# Antibody design against SdhE

How does an antibody grip a surface where positive, negative and greasy side chains sit close together? The site on SdhE, an FAD assembly factor from a Gammaproteobacteria bacterium, combines an arginine-rich helix and loop with exposed hydrophobic residues and an acidic stretch. A charge that suits one neighbor may repel the next.

Target: MTPEEERRRLAWQCRRGMLELDELLLTFLEKRYASLEPGLKGAFQNLLMERDPDLFQWLLERPASTPPPYADLVTLIRKKGNRQE

Starting antibody Fv: VH: EVQLVESGGGLIQPGGSLRLSCSASEFPGMFDYDTWVRQAPGKGLEWVSIIGYLGSTLYADSVKGRFSISRDDSRNTLYLQMNSLRAEDTAVYYCARRQLPSGSSPRDRALNIWGQGTMVTVSS VL: QSALTQPPSASGSPGQSVTISCTGTRSDLEDLDDLSWYQQHPGKAPKLIISEVSNRASGVPARFSGSKSGNRASLTVSGLQTEDEADYYCSSFPYNSVRRVFGTGTKVTVL

A model of the two together, with the target as the first chain:
């Protein structure tokens, strides 16, 4: 799988149906994903396999409830600088 | 069984303003979208704007800076404030919603609920 | 705004099949399973007929079917009836966006 094919697949997985969640995930994919270390890239891929209620809780409602495998990643995804123009 | 009813269309001169309303029988849920879609006479459908559950908004480039979508939660009413109207804004304006039953997958984003439309004519 | 390309018209006699194509770039169509089809009769609002490429909406007759291969989606109306005379639109999202696009529209005429 080429890097371009990988990013397109991940973009499809970022689209969860909730506008605010989709924008957060898609912006992170576009702005930060390529620069992640391989371990964090893997964690992001695993995060996108989680259920939508869990993603809503961890990324939007209660980030402190995020389980250890994703805690650092969720912090990075939520970082305000990701949405720079 | 969700029903959407648009109102507020009419004839206006270029540079004028109108506010469209869309009365909804139910408030949208976490994964539901409220949108405005327009159709110029004899033309195809054009997406205009969307508002999310938490109030985030997006606009088509053709209307950005001139149109504003909003929602009054207490009245289950969606609004489209249209300012600096141009002849090319002439269209039937539909409100439309993606509304899924509780527990359904949010990946289906099709617009399954449409209002009847309201006509906006921008002419000198 | 990007658009999905559809033929401007299609026609068939009652009982025949009509297939409408919807063609996009790889970003608009090929990698997306969230493609929908809408039917619009004159003077009426659009009505959802197909979601997620091939799932018929509630109440839509089985003669309507959808498919996708590569950057091309298709809506097929088999057993064409006079009531199927309408405009048809496909719709999806660019792969990295929440901004919806519509196809250019196809007028189906029943001969």
């Amino acid at each position: 799988m080429t890097p371009e094919e990988e990013r397109r697949r991940l973009a499809w997985q970022c689209r969860r149906g909730m506008l605010e969640l989709d924008e957060l995930l898609l912006t992170f994919l576009e702005k930060r994903y390529a620069s992640l270390e391989p371990g964090l890239k893997g964690a992001f891929q695993n995060l996108l396999m989680e259920r939508d209620p869990d993603l809503f809780q961890w990324l939007l409602e209660r980030p402190a409830s995020t389980p250890p495998p994703y805690a650092d990643l969720v912090t990075l995804i939520r970082k305000k600088g990701n949405r720079q123009e | 069984e969700v029903q959407l009813v648009e109102s507020g269309g009419g004839l206006i001169q270029p540079g004028g303003s109108l506010r469209l309303s869309c009365s909804a029988s139910e408030f949208p849920g976490m994964f539901d979208y409220d949108t405005w879609v327009r159709q110029a006479p004899g033309k195809g459908l054009e997406w205009v704007s969307i508002i999310g559950y938490l109030g985030s908004t997006l606009y088509a480039d053709s209307v950005k800076g001139r149109f504003s979508i909003s929602r009054d939660d207490s009245r289950n009413t969606l609004y489209l404030q249209m300012n600096s109207l141009r002849a090319e804004d002439t269209a039937v304006y539909y409100c439309a919603r993606r509304q899924l039953p509780s527990g359904s997958s949010p990946r289906d984003r099709a617009l399954n609920i449409w209002g009847q439309g309201t006509m906006v004519t921008v002419s000198s | 705004q990007s658009a999905l390309t559809q033929p401007p018209s299609a026609s068939g006699s009652p009982g025949q099949s009509v297939t409408i194509s919807c063609t996009g770039t790889r970003s608009d169509l090929e990698d997306l399973d969230d493609l929908s089809w809408y039917q619009q009769h004159p003077g009426k609002a659009p009505k959802l007929i197909i979601s997620e490429v091939s799932n018929r909406a509630s109440g839509v007759p089985a003669r309507f079917s959808g498919s996708k291969s590569g950057n091309r989606a298709s809506l097929t109306v088999s057993g064409l009836q006079t009531e199927d005379e309408a405009d048809y639109y496909c719709s999806s999202f660019p792969y990295n966006s929440v901004r919806r696009v519509f196809g250019t529209g196809t007028k189906v005429t029943v001969l």

All structures and binding effects here are predictions, not measurements, and may be mistaken. Numbering is sequential along each chain. Antibody residues are marked heavy or light, and unmarked residues belong to the target. Each variant is built on and compared with the best design so far.

## Variant 1

Light L32W/Y95E, in CDR-L1 and CDR-L3, leaves predicted affinity about the same, so the starting design stays. Light L32 only grazed R15, while light Y95 lay against R8 and A11. Neither replacement finds a lasting partner, and the salt bridge from heavy R109 to D22 disappears. The contacts do not explain why these losses cost so little.

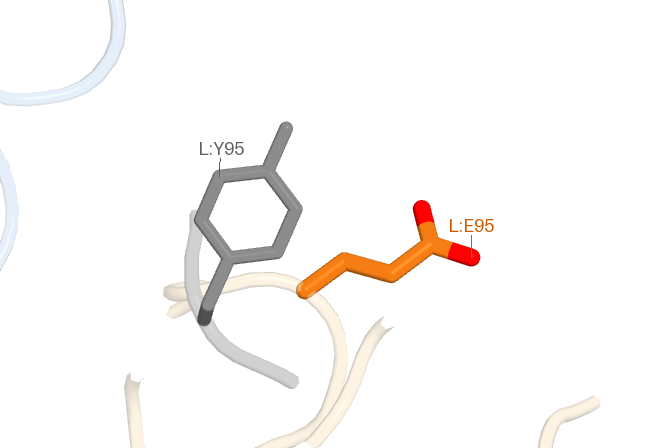
Light Y95E, with the old binder overlaid on the new pose and no target residue near enough to draw; close-ups show old side chains gray, new ones orange and target residues blue. Throughout, dashed lines are the polar contacts of just the one model drawn; the discussion ignores those that don't recur across predictions.

## Variant 2

With heavy L54E in CDR-H2 and light P94A/V98P in CDR-L3, predicted affinity decreases. The binder can no longer be placed reliably. Heavy L54 touched M18 and E20, light P94 hydrogen-bonded to R15 through backbone, and light V98 touched L19 and D22. Glutamate beside E20 may be repelled, though moving a proline could also distort CDR-L3.

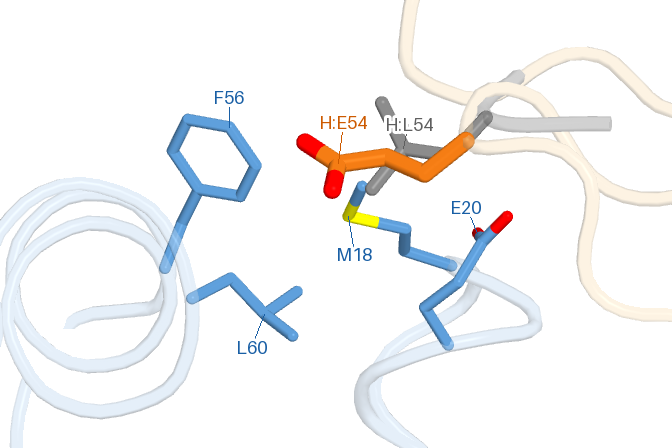
Heavy L54E with target M18, E20, F56 and L60.

## Variant 3

Heavy L54F alone has an essentially neutral predicted effect and is not kept. Phenylalanine preserves the M18 and E20 contacts, including the backbone hydrogen bond, and also reaches F56. This hydrophobic patch seems to accept a larger side chain without rewarding it.

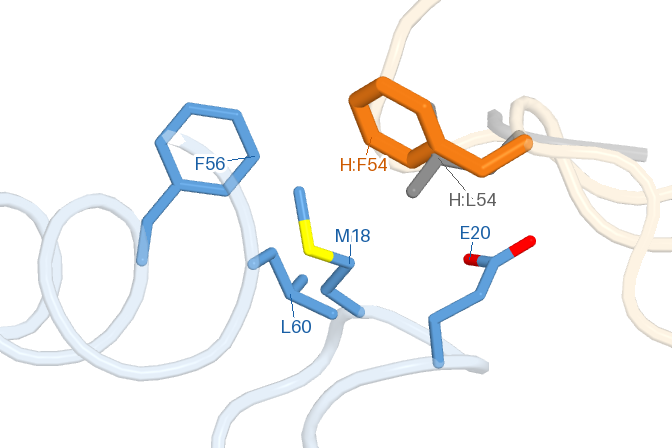
Heavy L54F with target M18, E20, F56 and L60.

## Variant 4

Heavy G52M, in CDR-H2, increases predicted affinity and becomes the best design so far. Glycine hardly reached L19 and E20, whereas methionine rests against both, plausibly filling a gap. The pose shifts: heavy G55 and S56 lose backbone hydrogen bonds to E20, heavy Y53 gains one, and light F93 meets L19.

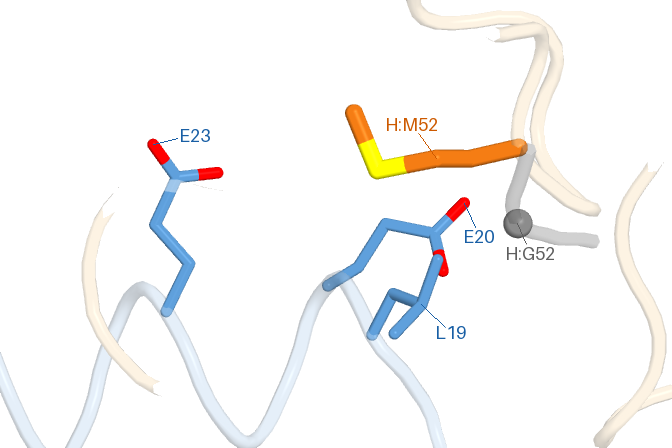
Heavy G52M with target L19, E20 and E23.

## Variant 5

Heavy Y53R/R107Y with light N96Q has a strongly negative predicted effect, and no dependable pose emerges. Heavy Y53 touched M18, and light N96 hydrogen-bonded to E30. Heavy R107, in CDR-H3, lay along W12 and R15 and hydrogen-bonded to the R15 backbone, an arrangement tyrosine may struggle to copy. Any of the swaps could be responsible.

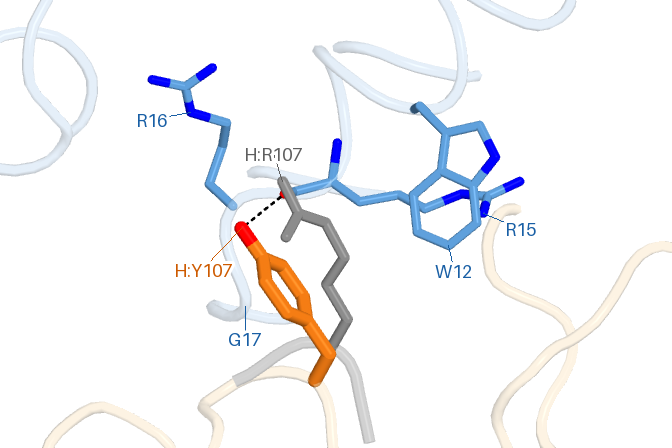
Heavy R107Y with target W12, R15, R16 and G17.

## Variant 6

For heavy R107W with light V98Y, predicted affinity decreases sharply and the placement is uncertain. Bulky rings replace both the flexible arginine beside W12 and the small valine against L19. Crowding at either site is a plausible cause.

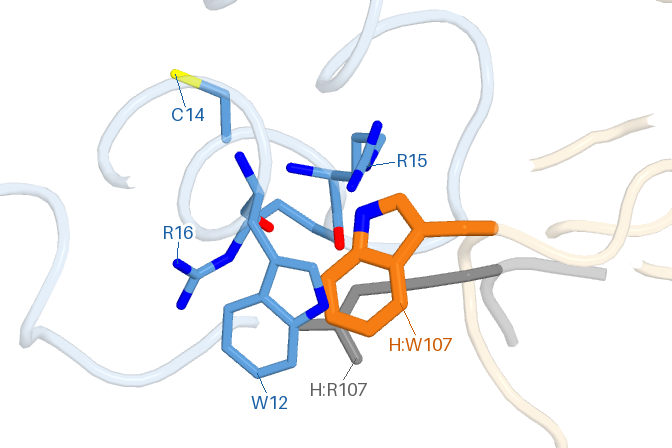
Heavy R107W, overlaid on the earlier pose, with target W12, C14, R15 and R16.

## Variant 7

The single swap heavy F31H, in CDR-H1, makes the modelled interface deteriorate. Phenylalanine covered G17 and M18, but with histidine no convincing pose is found. Glycine leaves its backbone exposed, and a smaller, more polar ring probably covers that flat spot less well.

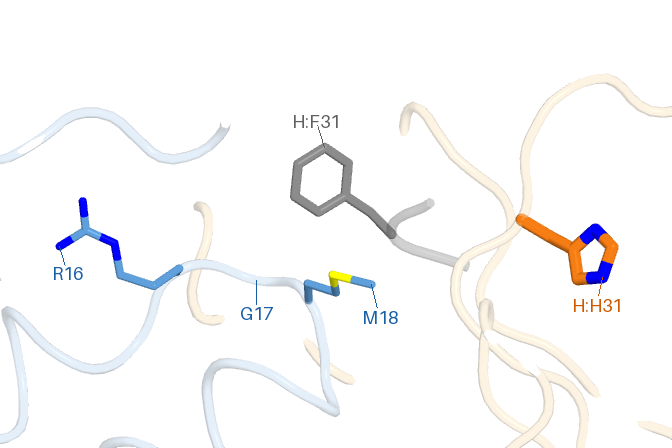
Heavy F31H, overlaid on the earlier pose, with target R16, G17 and M18.

## Variant 8

Heavy F31K/R107L with light Y95D decreases predicted affinity and leaves the binding position unresolved. Charges replace the ring over G17 and M18 and the ring against R15 and L26. Leucine also lacks the hydrogen-bonding tip of heavy R107. These costs cannot be separated.

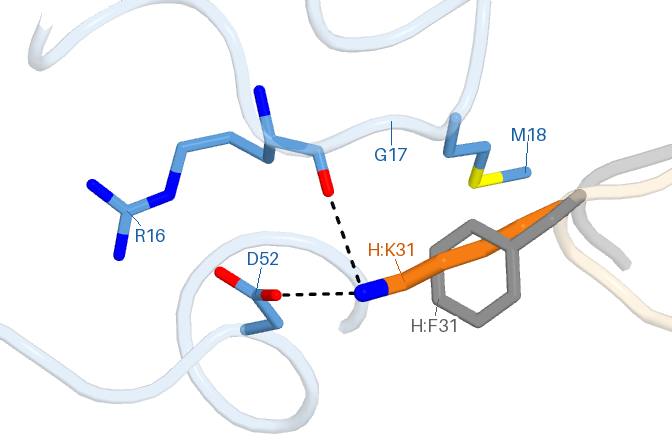
Heavy F31K with target R16, G17, M18 and D52.

## Variant 9

The predicted effect of heavy M30L/F31P is negative. Heavy M30 touched M18 and F56, next to heavy F31 on G17 and M18. The pose moves and neither new residue holds the target. Heavy S56 gains hydrogen bonds to E20 and R83, apparently too little to offset the lost hydrophobic cover.

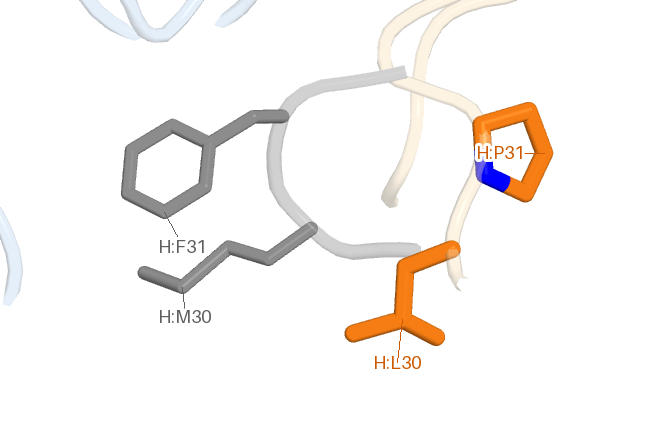
Heavy M30L/F31P, with the old binder overlaid on the new pose and no target residue close enough to show.

## Variant 10

With heavy Y33V in CDR-H1 and light S97R/V98T in CDR-L3, the modelled interface deteriorates severely. No trustworthy pose remains. Heavy Y33 and light V98 both touched L19, while light S97 had no stable partner. Smaller or more polar cover for L19 may hurt, as may an added positive charge near R15.

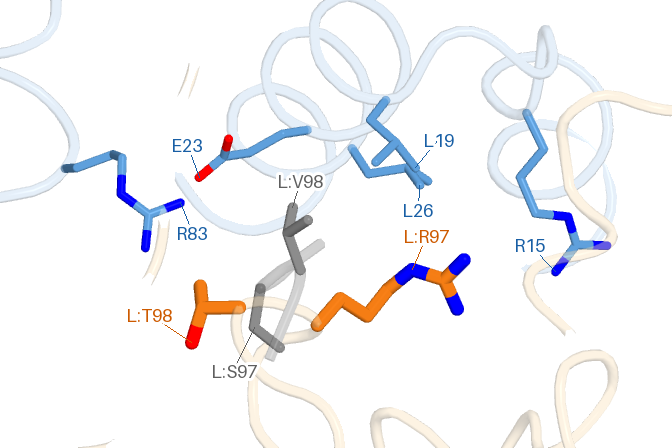
Light S97R/V98T, overlaid on the earlier pose, with target R15, L19, E23, L26 and R83.

## Variant 11

Heavy F31Y/R109E increases predicted affinity, and both swaps are carried forward. Tyrosine keeps the ring over G17 and M18. In CDR-H3, heavy R109 touched L19 and paired with D22; glutamate instead forms a salt bridge with R15, despite sitting near the like-charged D22. Heavy R98 gains a hydrogen bond to the G17 backbone. The charge reversal may suit the arginine-rich loop, but neither swap is tested alone.

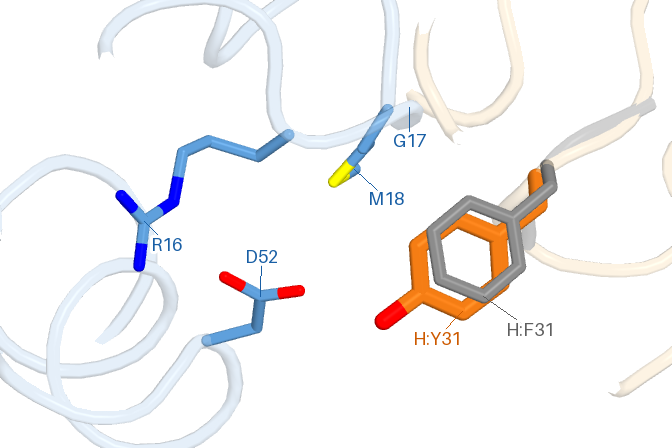
Heavy F31Y with target R16, G17, M18 and D52.

## Variant 12

Predicted affinity decreases with heavy P106I in CDR-H3 and light N96G in CDR-L3. Isoleucine extends proline's R16 contact to G17, but heavy R98 loses its bond there. Light N96 hydrogen-bonded to E30 and the backbone of L26 and T27, whereas glycine only brushes L26. Removing that side chain may leave the helix uncovered.

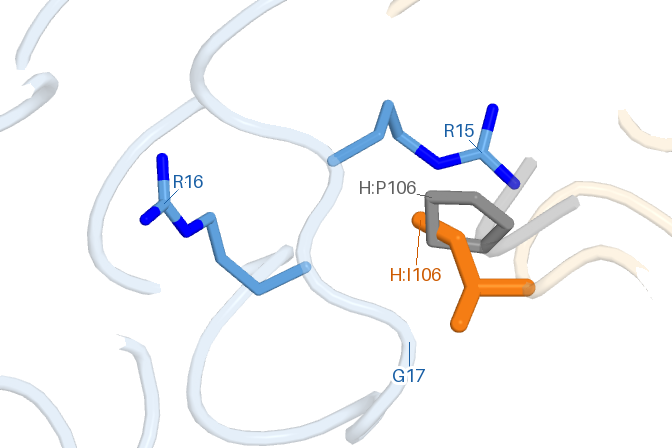
Heavy P106I with target R15, R16 and G17.

## Variant 13

Light D34S/N96V improves the modelled interface, giving a new best design so far. Light position 34, in CDR-L1, has no lasting target contact before or after. Valine gives up asparagine's hydrogen bonds but still leans on E30, and light Y95 gains contacts with R15 and D22. Those hydrogen bonds therefore look dispensable, although the source of the gain is unclear.

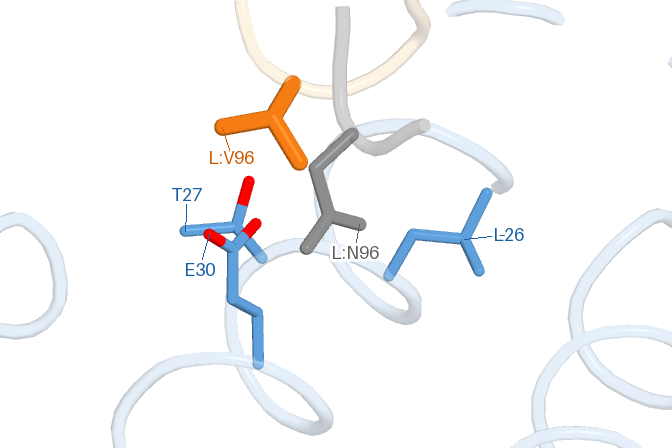
Light N96V with target L26, T27 and E30.

## Variant 14

Heavy M52G with light Y95E/V96L has a positive predicted effect, and all three swaps are kept. The pose shifts as the restored glycine relinquishes its hold on L19 and E20. Heavy G55 and S56 regain their backbone bonds to E20, and heavy I50 meets L19.

Light Y95 touched R15, L19, D22 and L26; glutamate instead forms a salt bridge with R8 and a backbone hydrogen bond with R15. The longer light L96 reaches L29 as well as E30. Light Y95E found no partner in variant 1, so its value probably depends on its surroundings.

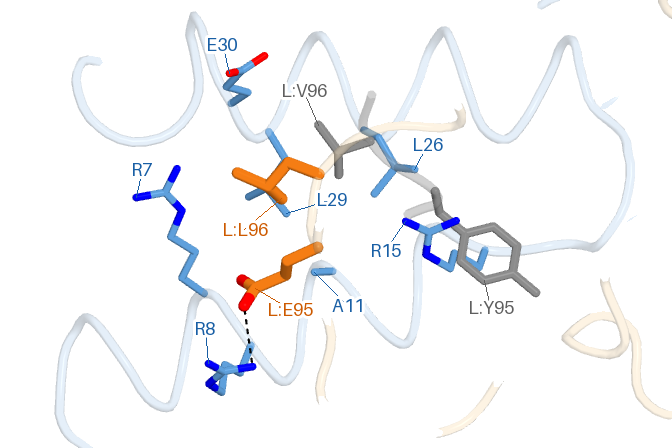
Light Y95E/V96L, with the old binder overlaid on the new pose, and target R7, R8, A11, R15, L26, L29 and E30.

## Variant 15

With heavy L58G in CDR-H2 and heavy R98K in CDR-H3, the modelled interface deteriorates. Lysine preserves arginine's hydrogen bond to the G17 backbone, but glycine loses leucine's contact with E23. Light E30 replaces light E95 as a salt-bridge partner of R8. The missing leucine is a plausible, unproven cause.

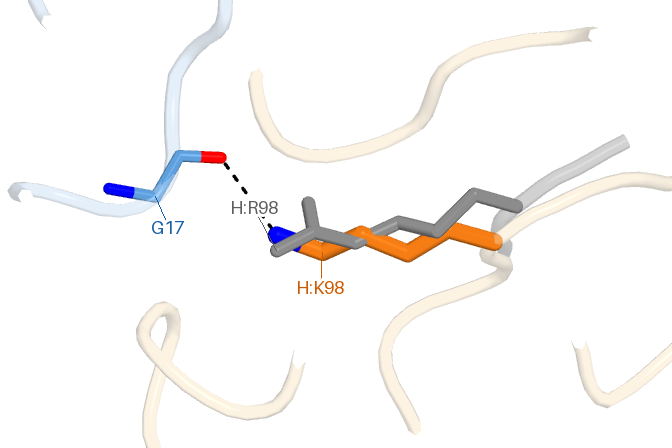
Heavy R98K with target G17.

## Variant 16

Light E95Q/V98N decreases predicted affinity. In a shifted pose, neutral glutamine lies against R15 and L26, and the salt bridge with R8 is gone. Asparagine keeps none of valine's contacts with L19, D22 and E23. Both the lost charge and the lost nonpolar surface may matter.

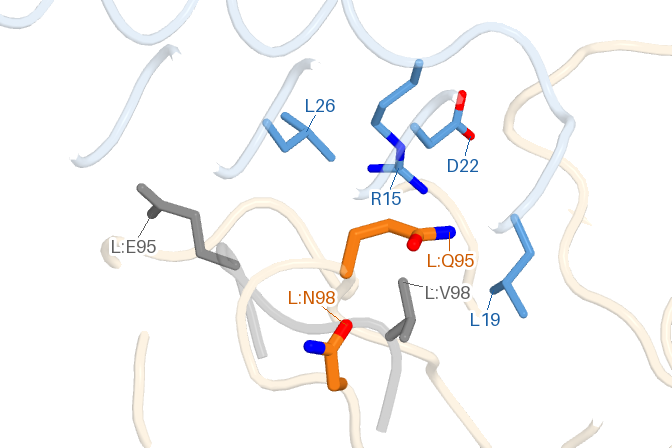
Light E95Q/V98N, with the old binder overlaid on the new pose, and target R15, L19, D22 and L26.

## Variant 17

For heavy Y31F with light S97R/V98M, the predicted effect is strongly negative. Phenylalanine covers G17 and M18 as tyrosine did. Light R97 loses serine's backbone hydrogen bond with R15, as does light P94 its own, and methionine only skims valine's former partners. The contacts suggest that the trouble lies in CDR-L3.

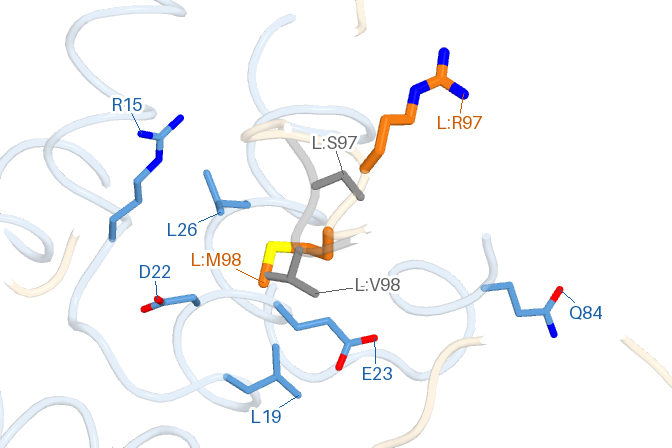
Light S97R/V98M with target R15, L19, D22, E23, L26 and Q84.

## Variant 18

Heavy I51R with light V98L decreases predicted affinity. Heavy position 51, in CDR-H2, only grazes L19 with either residue. Leucine retains valine's E23 contact but loses L19 and D22, and light P94 loses its bond with R15. Shape may count here as much as hydrophobicity.

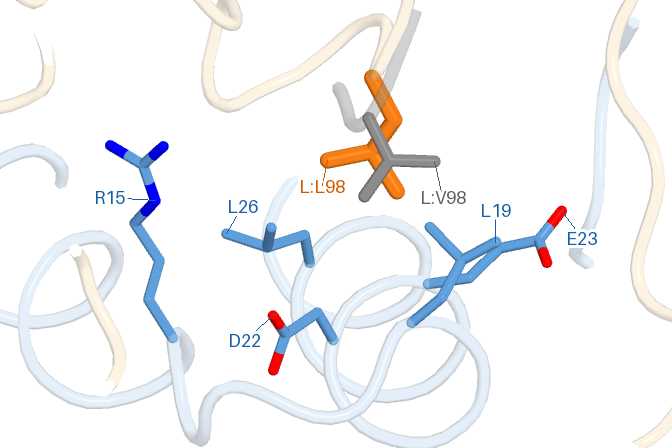
Light V98L with target R15, L19, D22, E23 and L26.

## What the target wants

The best design overall is variant 14, whose predicted affinity is far above that of the start and whose modelled interface is confident. It carries heavy F31Y/R109E and light D34S/Y95E/N96L.

Final design: VH: EVQLVESGGGLIQPGGSLRLSCSASEFPGMYDYDTWVRQAPGKGLEWVSIIGYLGSTLYADSVKGRFSISRDDSRNTLYLQMNSLRAEDTAVYYCARRQLPSGSSPRDEALNIWGQGTMVTVSS VL: QSALTQPPSASGSPGQSVTISCTGTRSDLEDLDSLSWYQQHPGKAPKLIISEVSNRASGVPARFSGSKSGNRASLTVSGLQTEDEADYYCSSFPELSVRRVFGTGTKVTVL

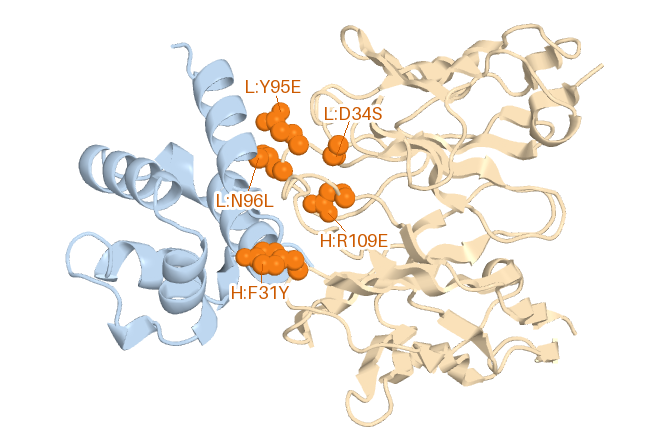
The final complex, with the target pale blue, the binder pale orange and side chains that differ from the start as orange spheres.

The predictions favor hydrophobic cover around M18: phenylalanine or tyrosine at heavy 31, methionine at heavy 30, and leucine or phenylalanine at heavy 54. Heavy 53 to 56 hold E20 through backbone hydrogen bonds, with glycine at heavy 52 in the final pose. Heavy L58 rests on E23, heavy R98 bonds to G17, and heavy R107 lies along W12.

In CDR-L3, they favor glutamate at light 95 facing R8, leucine at light 96 against L29 and E30, and compact valine at light 98 over L19. Light P94, E95 and S97 hold R15 through backbone bonds. Heavy E109 arrived in a favorable pair, but its salt bridge with R15 is absent from the final model.

The clearest swap to avoid is histidine at heavy 31. Lysine or proline there, arginine at light 97, and every replacement of heavy R107 or light V98 also accompany lower predicted affinity, though always alongside other swaps.